User: The site on this perlucin-like protein from Haliotis mixes greasy side chains with charged ones. How can a minibinder bury the first kind without stranding the second away from water?

Target: MSTAMAPHQVLTLMVVGVCMFMQVQGDRCPLGFVRYKTSCYWFSTTKGSFSEARSMCRYLRSDLAKVTSKDEDDFIRHFALVRGKAEAYYLGGTDLRLEGRWMWEGEETQMPYTNWGSGQPNGRNKQNCIDIRKSVQNYKWNDIECHGIYNFICECSVLK

Starting binder: MSPQDEQALKELRPFLRTLEASDMDSENMREIRRDARDFIEDLEAKQRFGPGASATAFRRRAAA

Folding the sequences together gives this model.
């Protein structure tokens, strides 16, 4: 099972951070991030709770992904389907402030775009975080407990 | 072919066309296009020849 993060895992993440700065000039995304239009996405290789995932994204000078259009949603879901290695990935949205009102982190209004799987969300006040999940209609959205340990998606803007 | 595979094939064909129409030319984008193409071909092999068929595995055997 999973163990505490080992020192070499911390060092590997720091090296990725340095390489991210040095690699910006290629497709203008950090190393390990994939570019789509004006955004760069990292589909994590590590797992964490929602708060750990958010902290990791911020360490990488990014945020948990915010999916605000069908075009963005289609890219993320289909990339996960074709190249993803995890069953589930956290996104940066919650209903922690008001149950049933899903908001992206740092935003004060309810999400205008959603793509919940059939019958989702269904966790009421116990499942206040969002993942995309392969078993949910090929990575449509699902509500989950925020303390669960899952992969996650970081997003940053393309430089320039 | 499962209903989930049928839905994936239906969605991934237009996705590949979108990737191929993109003017992004990077190693990462070329890899994504290749992998999407292979994934679609494996689904098409399952559709034509039944569960367990794989176009990519067949090509590897034929190339050896």
């Amino acid at each position: 099972m999973s163990t505490a993060m080992a020192p070499h895992q911390v060092l590997t993440l720091m090296v990725v951070g340095v390489c991210m700065f040095m690699q910006v000039q290629g497709d203008r995304c950090p190393l390990g991030f994939v570019r789509y239009k004006t955004s760069c996405y990292w589909f994590s290789t590590t797992k964490g709770s929602f708060s750990e995932a958010r902290s990791m994204c911020r360490y990488l000078r990014s945020d948990l992904a915010k999916v605000t259009s069908k075009d963005e949603d289609d890219f993320i879901r289909h990339f996960a389907l074709v190249r993803g290695k995890a069953e589930a990935y956290y996104l940066g949205g919650t209903d922690l402030r008001l149950e049933g009102r899903w908001m992206w982190e740092g935003e004060e209004t309810q999400m205008p775009y959603t793509n919940w799987g059939s019958g989702q969300p269904n966790g009421r006040n116990k499942q206040n975080c969002i993942d995309i999940r392969k078993s949910v209609q090929n990575y449509k959205w699902n509500d989950i407990e925020c303390h669960g340990i899952y992969n996650f998606i970081c997003e940053c803007s393309v430089l320039k | 072919m499962s209903p989930q595979d049928e839905q994936a094939l239906k969605e991934l064909r237009p996705f590949l066309r979108t990737l191929e129409a993109s003017d992004m030319d990077s190693e990462n984008m070329r890899e994504i296009r290749r992998d999407a193409r292979d994934f679609i071909e494996d689904l098409e092999a399952k559709q034509r020849f039944g569960p367990g068929a794989s176009a990519t595995a067949f090509r590897r055997r034929a190339a050896a």

Model: We can compare substitutions against the current lead, initially the starting binder. All structures and binding effects here are computed, not measured.

User: Step one changes the binder's L to Y at position 12, in helix 1, and D to H at position 35, in helix 2. Does this strengthen binding?

Model: The starting binder has no reliable pose, so neither old residue has known partners. Predicted binding gets weaker. The variant is also unplaced, and the two effects cannot be separated.

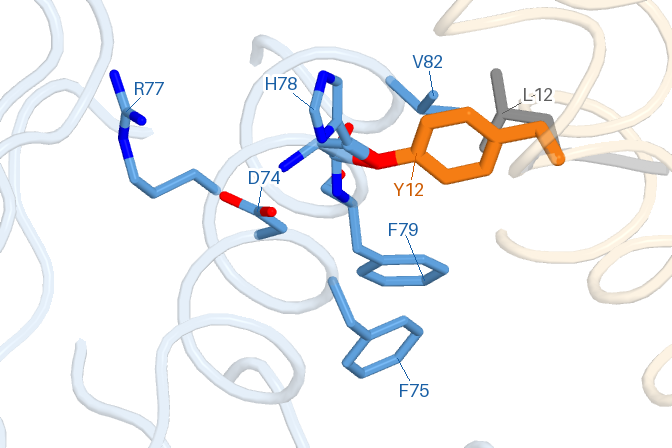
L12Y, old binder overlaid on the new pose, with the old side chain gray, the new orange, and target H78, F79 and V82 blue. Only one of the repeated predictions is pictured each time, with dashes for its possible hydrogen bonds; the text goes by what most predictions agree on, which may be fewer bonds.

User: Predict how Q to K at position 7 affects complex formation.

Model: Q7, in helix 1, has no assignable contacts. Complex formation is predicted to be disfavoured. Lysine adds positive charge, but no dependable pose shows where.

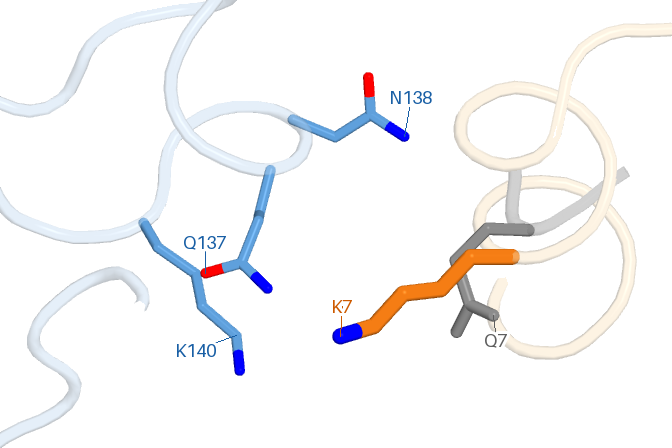
Q7K with target Q137, N138 and K140.

User: What does F to L at position 15 do to affinity?

Model: F15 lies in helix 1, its partners uncertain. Predicted affinity falls. The pose stays unresolved, though losing aromatic surface may matter.

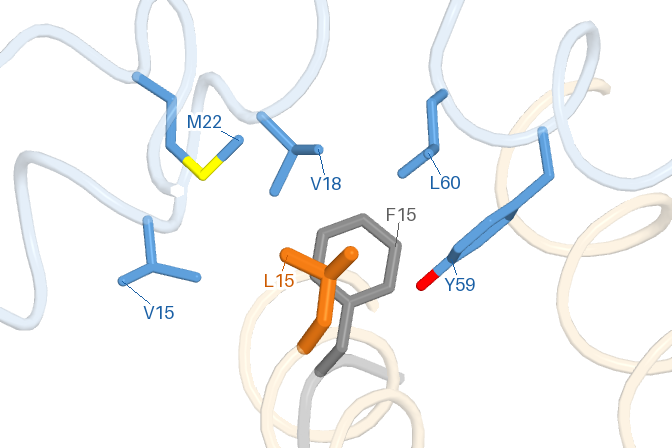
F15L, old binder overlaid on the new pose, with target M22, Y59 and L60.

User: Will T to F at position 18 let the binder engage more strongly?

Model: What T18 touches from helix 1 is unclear. The variant is expected to engage less strongly. A bulky ring replaces a small polar group, with no trustworthy contacts to explain the loss.

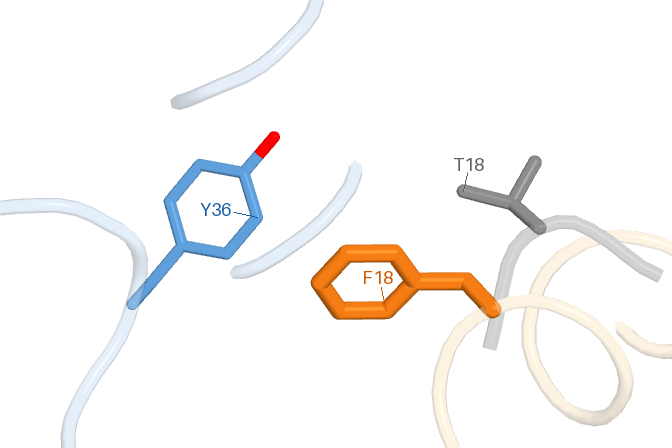
T18F with target Y36.

User: How would D to E at position 35 change engagement?

Model: D35 has no established partner. Modelled engagement weakens. Glutamate carries the same charge farther out, so length may matter, but the placement remains doubtful.

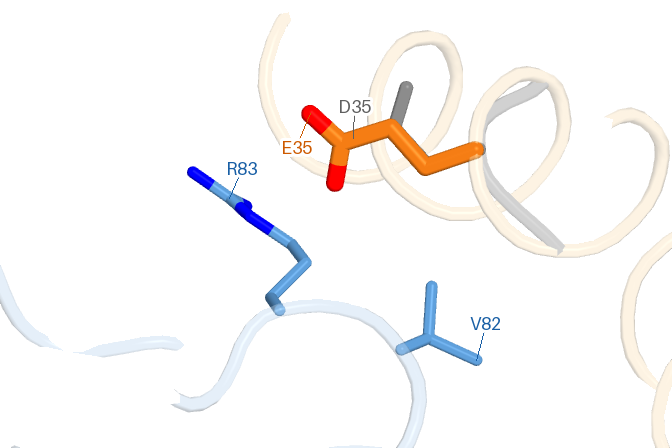
D35E with target V82 and R83.

User: Does E to N at position 11 strengthen binding?

Model: E11 sits in helix 1 with undetermined contacts. Predicted binding gets weaker. Losing negative charge could be responsible, although no firm pose supports that.

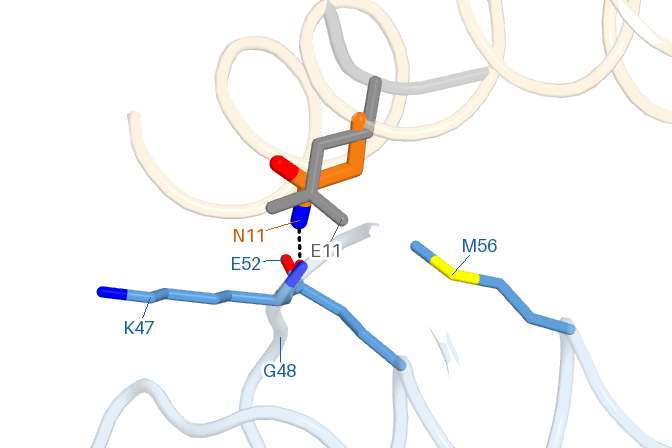
E11N, old binder overlaid on the new pose, with target K47, E52 and M56.

User: Predict the effect of N to E at position 28 on complex formation.

Model: N28, in helix 2, has no definite partners. Complex formation is predicted to be essentially unaffected. The added charge leaves the pose unsettled, and the substitution is not kept.

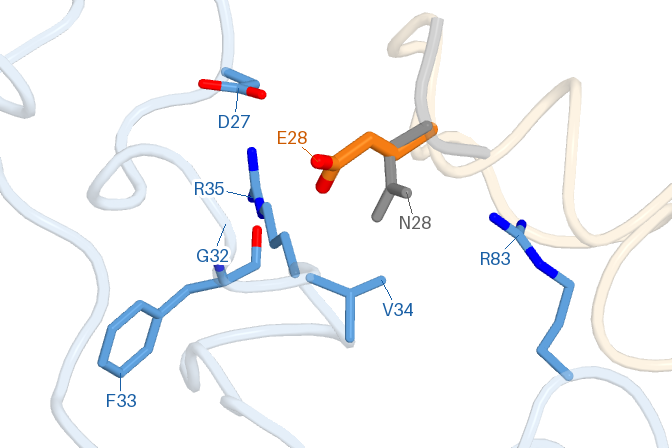
N28E with target F33, V34 and R83.

User: What does A to Y at position 8 do to affinity?

Model: A8 belongs to helix 1, its contacts unknown. Computed affinity drops. Tyrosine needs much more room, but the geometry is too uncertain to establish crowding.

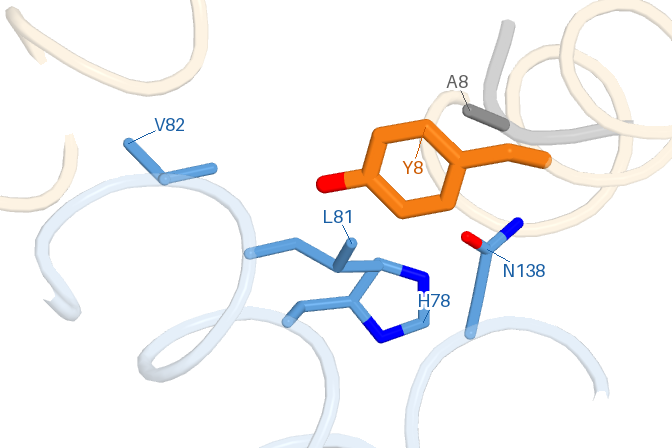
A8Y with target H78, L81 and N138.

User: Will S to R at position 26 let the binder engage more strongly?

Model: S26 is a loop residue without clear partners. The variant is predicted to engage less strongly. Arginine adds bulk and charge, but no reliable pose reveals the cause.

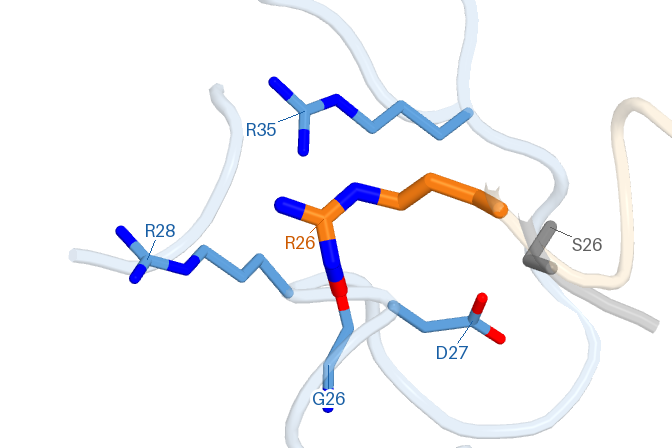
S26R with target D27, R28 and R35.

User: How would I to L at position 32 change engagement?

Model: I32, in helix 2, has no assignable contacts. Predicted engagement strengthens greatly, making this the current lead. The binder now has a credible pose, with L32 against target F79 and R83. Leucine branches farther from the backbone than isoleucine, which probably suits both the helix and this surface.

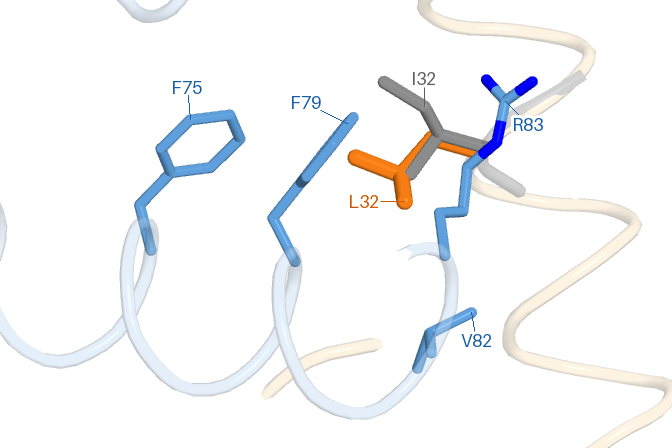
I32L with target F79, V82 and R83.

User: Does N to L at position 28 strengthen binding?

Model: In the current lead, N28 grazes target F33, V34 and R83. Predicted binding gets much weaker. L28 rests against V34, but its side chain cannot hydrogen bond, suggesting that this spot prefers a polar group.

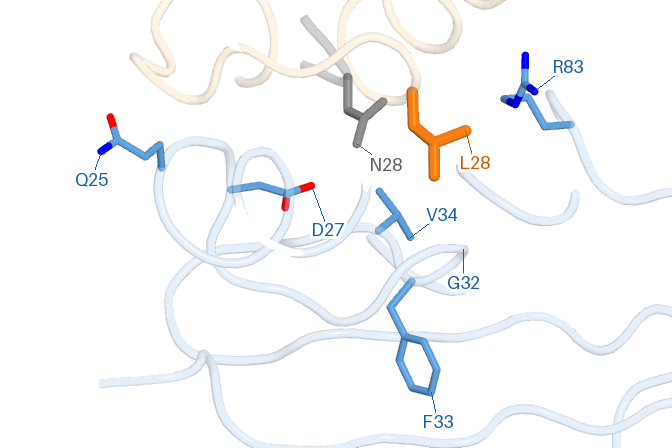
N28L with target F33, V34 and R83.

User: Predict how E to W at position 31 affects complex formation.

Model: E31, in helix 2, forms a salt bridge with target R83. Complex formation is predicted to be strongly disfavoured. The pose becomes unreliable, plausibly because a bulky neutral ring cannot replace that charge pairing.

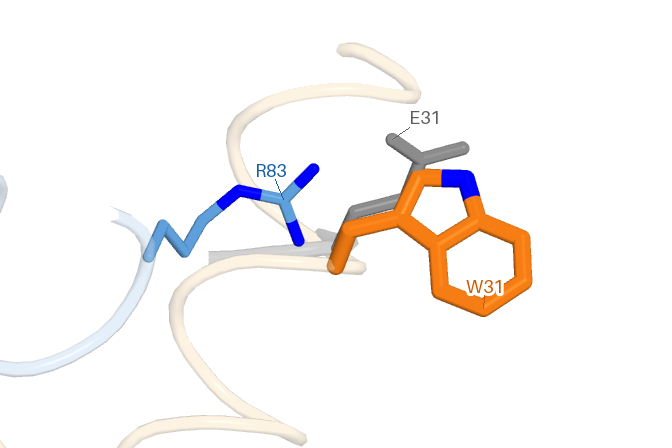
E31W with target R83.

User: What does N to Q at position 28 do to affinity?

Model: N28 again only brushes target F33, V34 and R83. Predicted affinity rises, so Q28 joins L32 in the current lead. Glutamine hydrogen bonds to the backbone of F33 and lies against V34. Its extra methylene probably brings the amide within reach.

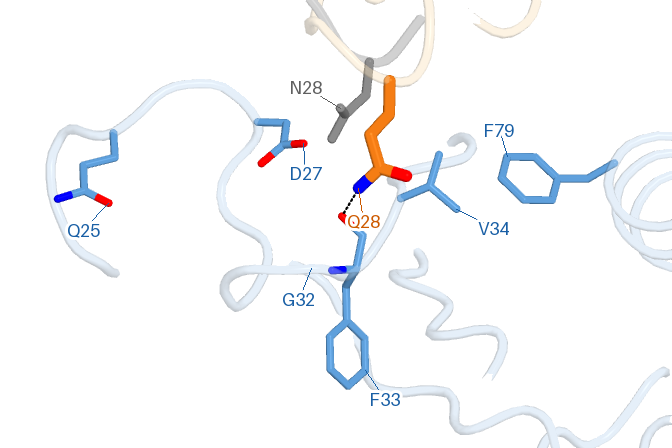
N28Q with target G32, F33 and V34.

User: Will E to F at position 11, with Q to L at position 28, let the binder engage more strongly?

Model: E11 forms a salt bridge with target R77 and both leans on and hydrogen bonds to H78, while Q28 contacts target F33 and V34. The variant is expected to engage far less strongly. No dependable pose remains. Removing polar links from both helices is a likely cause, though this step cannot apportion the loss.

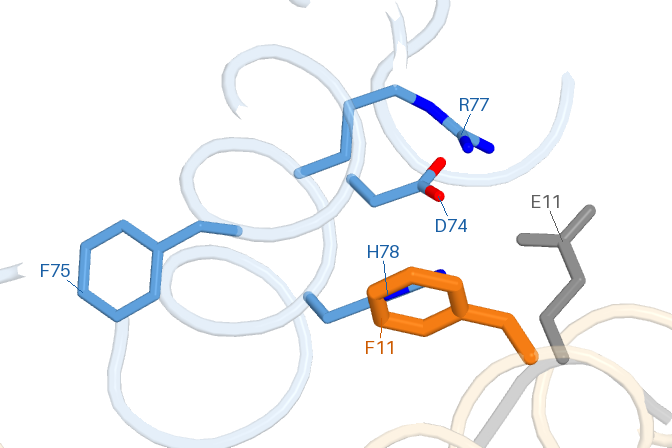
E11F, variant overlaid on the earlier pose, with target R77 and H78.

User: How would T to M at position 18, with F to V at position 39, change engagement?

Model: T18 skims target Y36, and F39, in helix 2, presses against target L81. Modelled engagement strengthens, and both substitutions enter the current lead. M18 settles against Y36, while V39 only lightly meets L81 and V82. Elsewhere, binder F15 gains contact with target V82, while binder M24 and Q28 lose their packing against Y36 and V34, respectively.

Flexible methionine may fit where rigid phenylalanine does not, although that comparison involves a different lead. Neither substitution appears alone, so neither can take the credit.

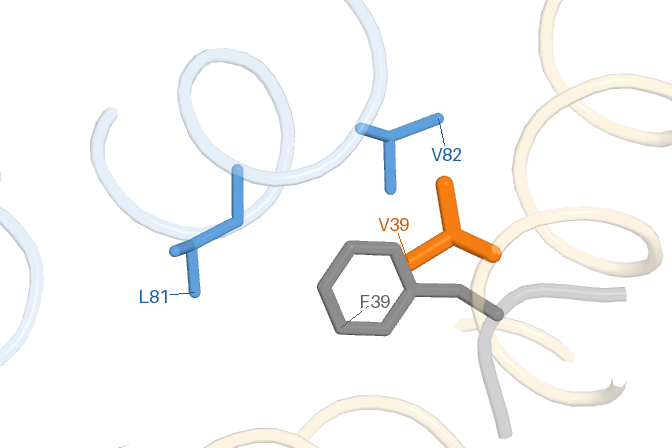
F39V with target L81 and V82.

User: Does Q to Y at position 4 strengthen binding?

Model: Q4, in helix 1, makes a backbone hydrogen bond to target N138. Predicted binding gets weaker. Y4 keeps that bond and adds contact with target Q137, so the contacts do not explain the decline.

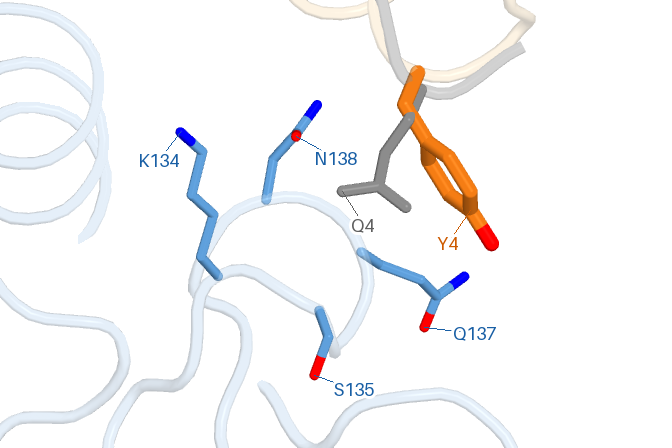
Q4Y with target Q137 and N138.

User: Which design ranks highest overall?

Model: The one carrying M18, Q28, L32 and V39. It is predicted to bind far better than the start, through a confidently modelled interface.

Its sequence: MSPQDEQALKELRPFLRMLEASDMDSEQMRELRRDARDVIEDLEAKQRFGPGASATAFRRRAAA

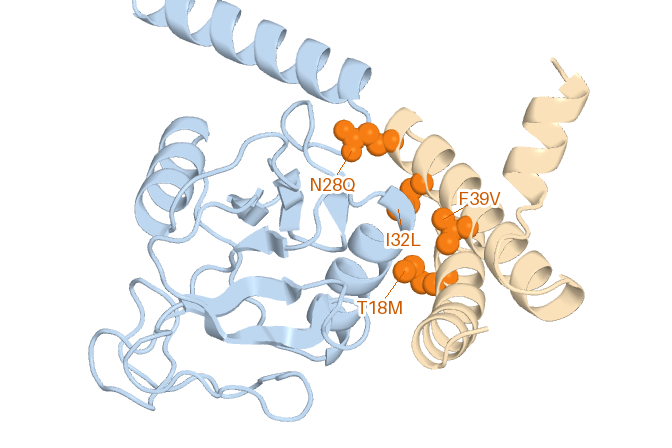
The final complex, target pale blue and binder pale orange, with side chains that differ from the start as orange spheres.

User: What does this target want from a binder?

Model: The predictions favour a nonpolar centre covering the target helix that bears F75, H78, F79 and V82. Binder L12, F15, L32 and A36 supply it, with the clearest evidence for leucine over isoleucine at 32 and some for keeping the ring at 15. Methionine at 18, against target Y36, is favoured in combination with valine at 39.

Around that centre, they favour polar side chains of suitable reach: glutamate at 11 for target R77 and H78, glutamate at 31 and aspartate at 35 for target R83, and glutamine at 28 for the backbone of target F33.

They argue against replacing those acids, putting leucine at 28, or adding positive charge at 7 or 26. Aromatic rings at 4, 8 and 18 also lower predicted affinity, so extra bulk alone does not make a better fit.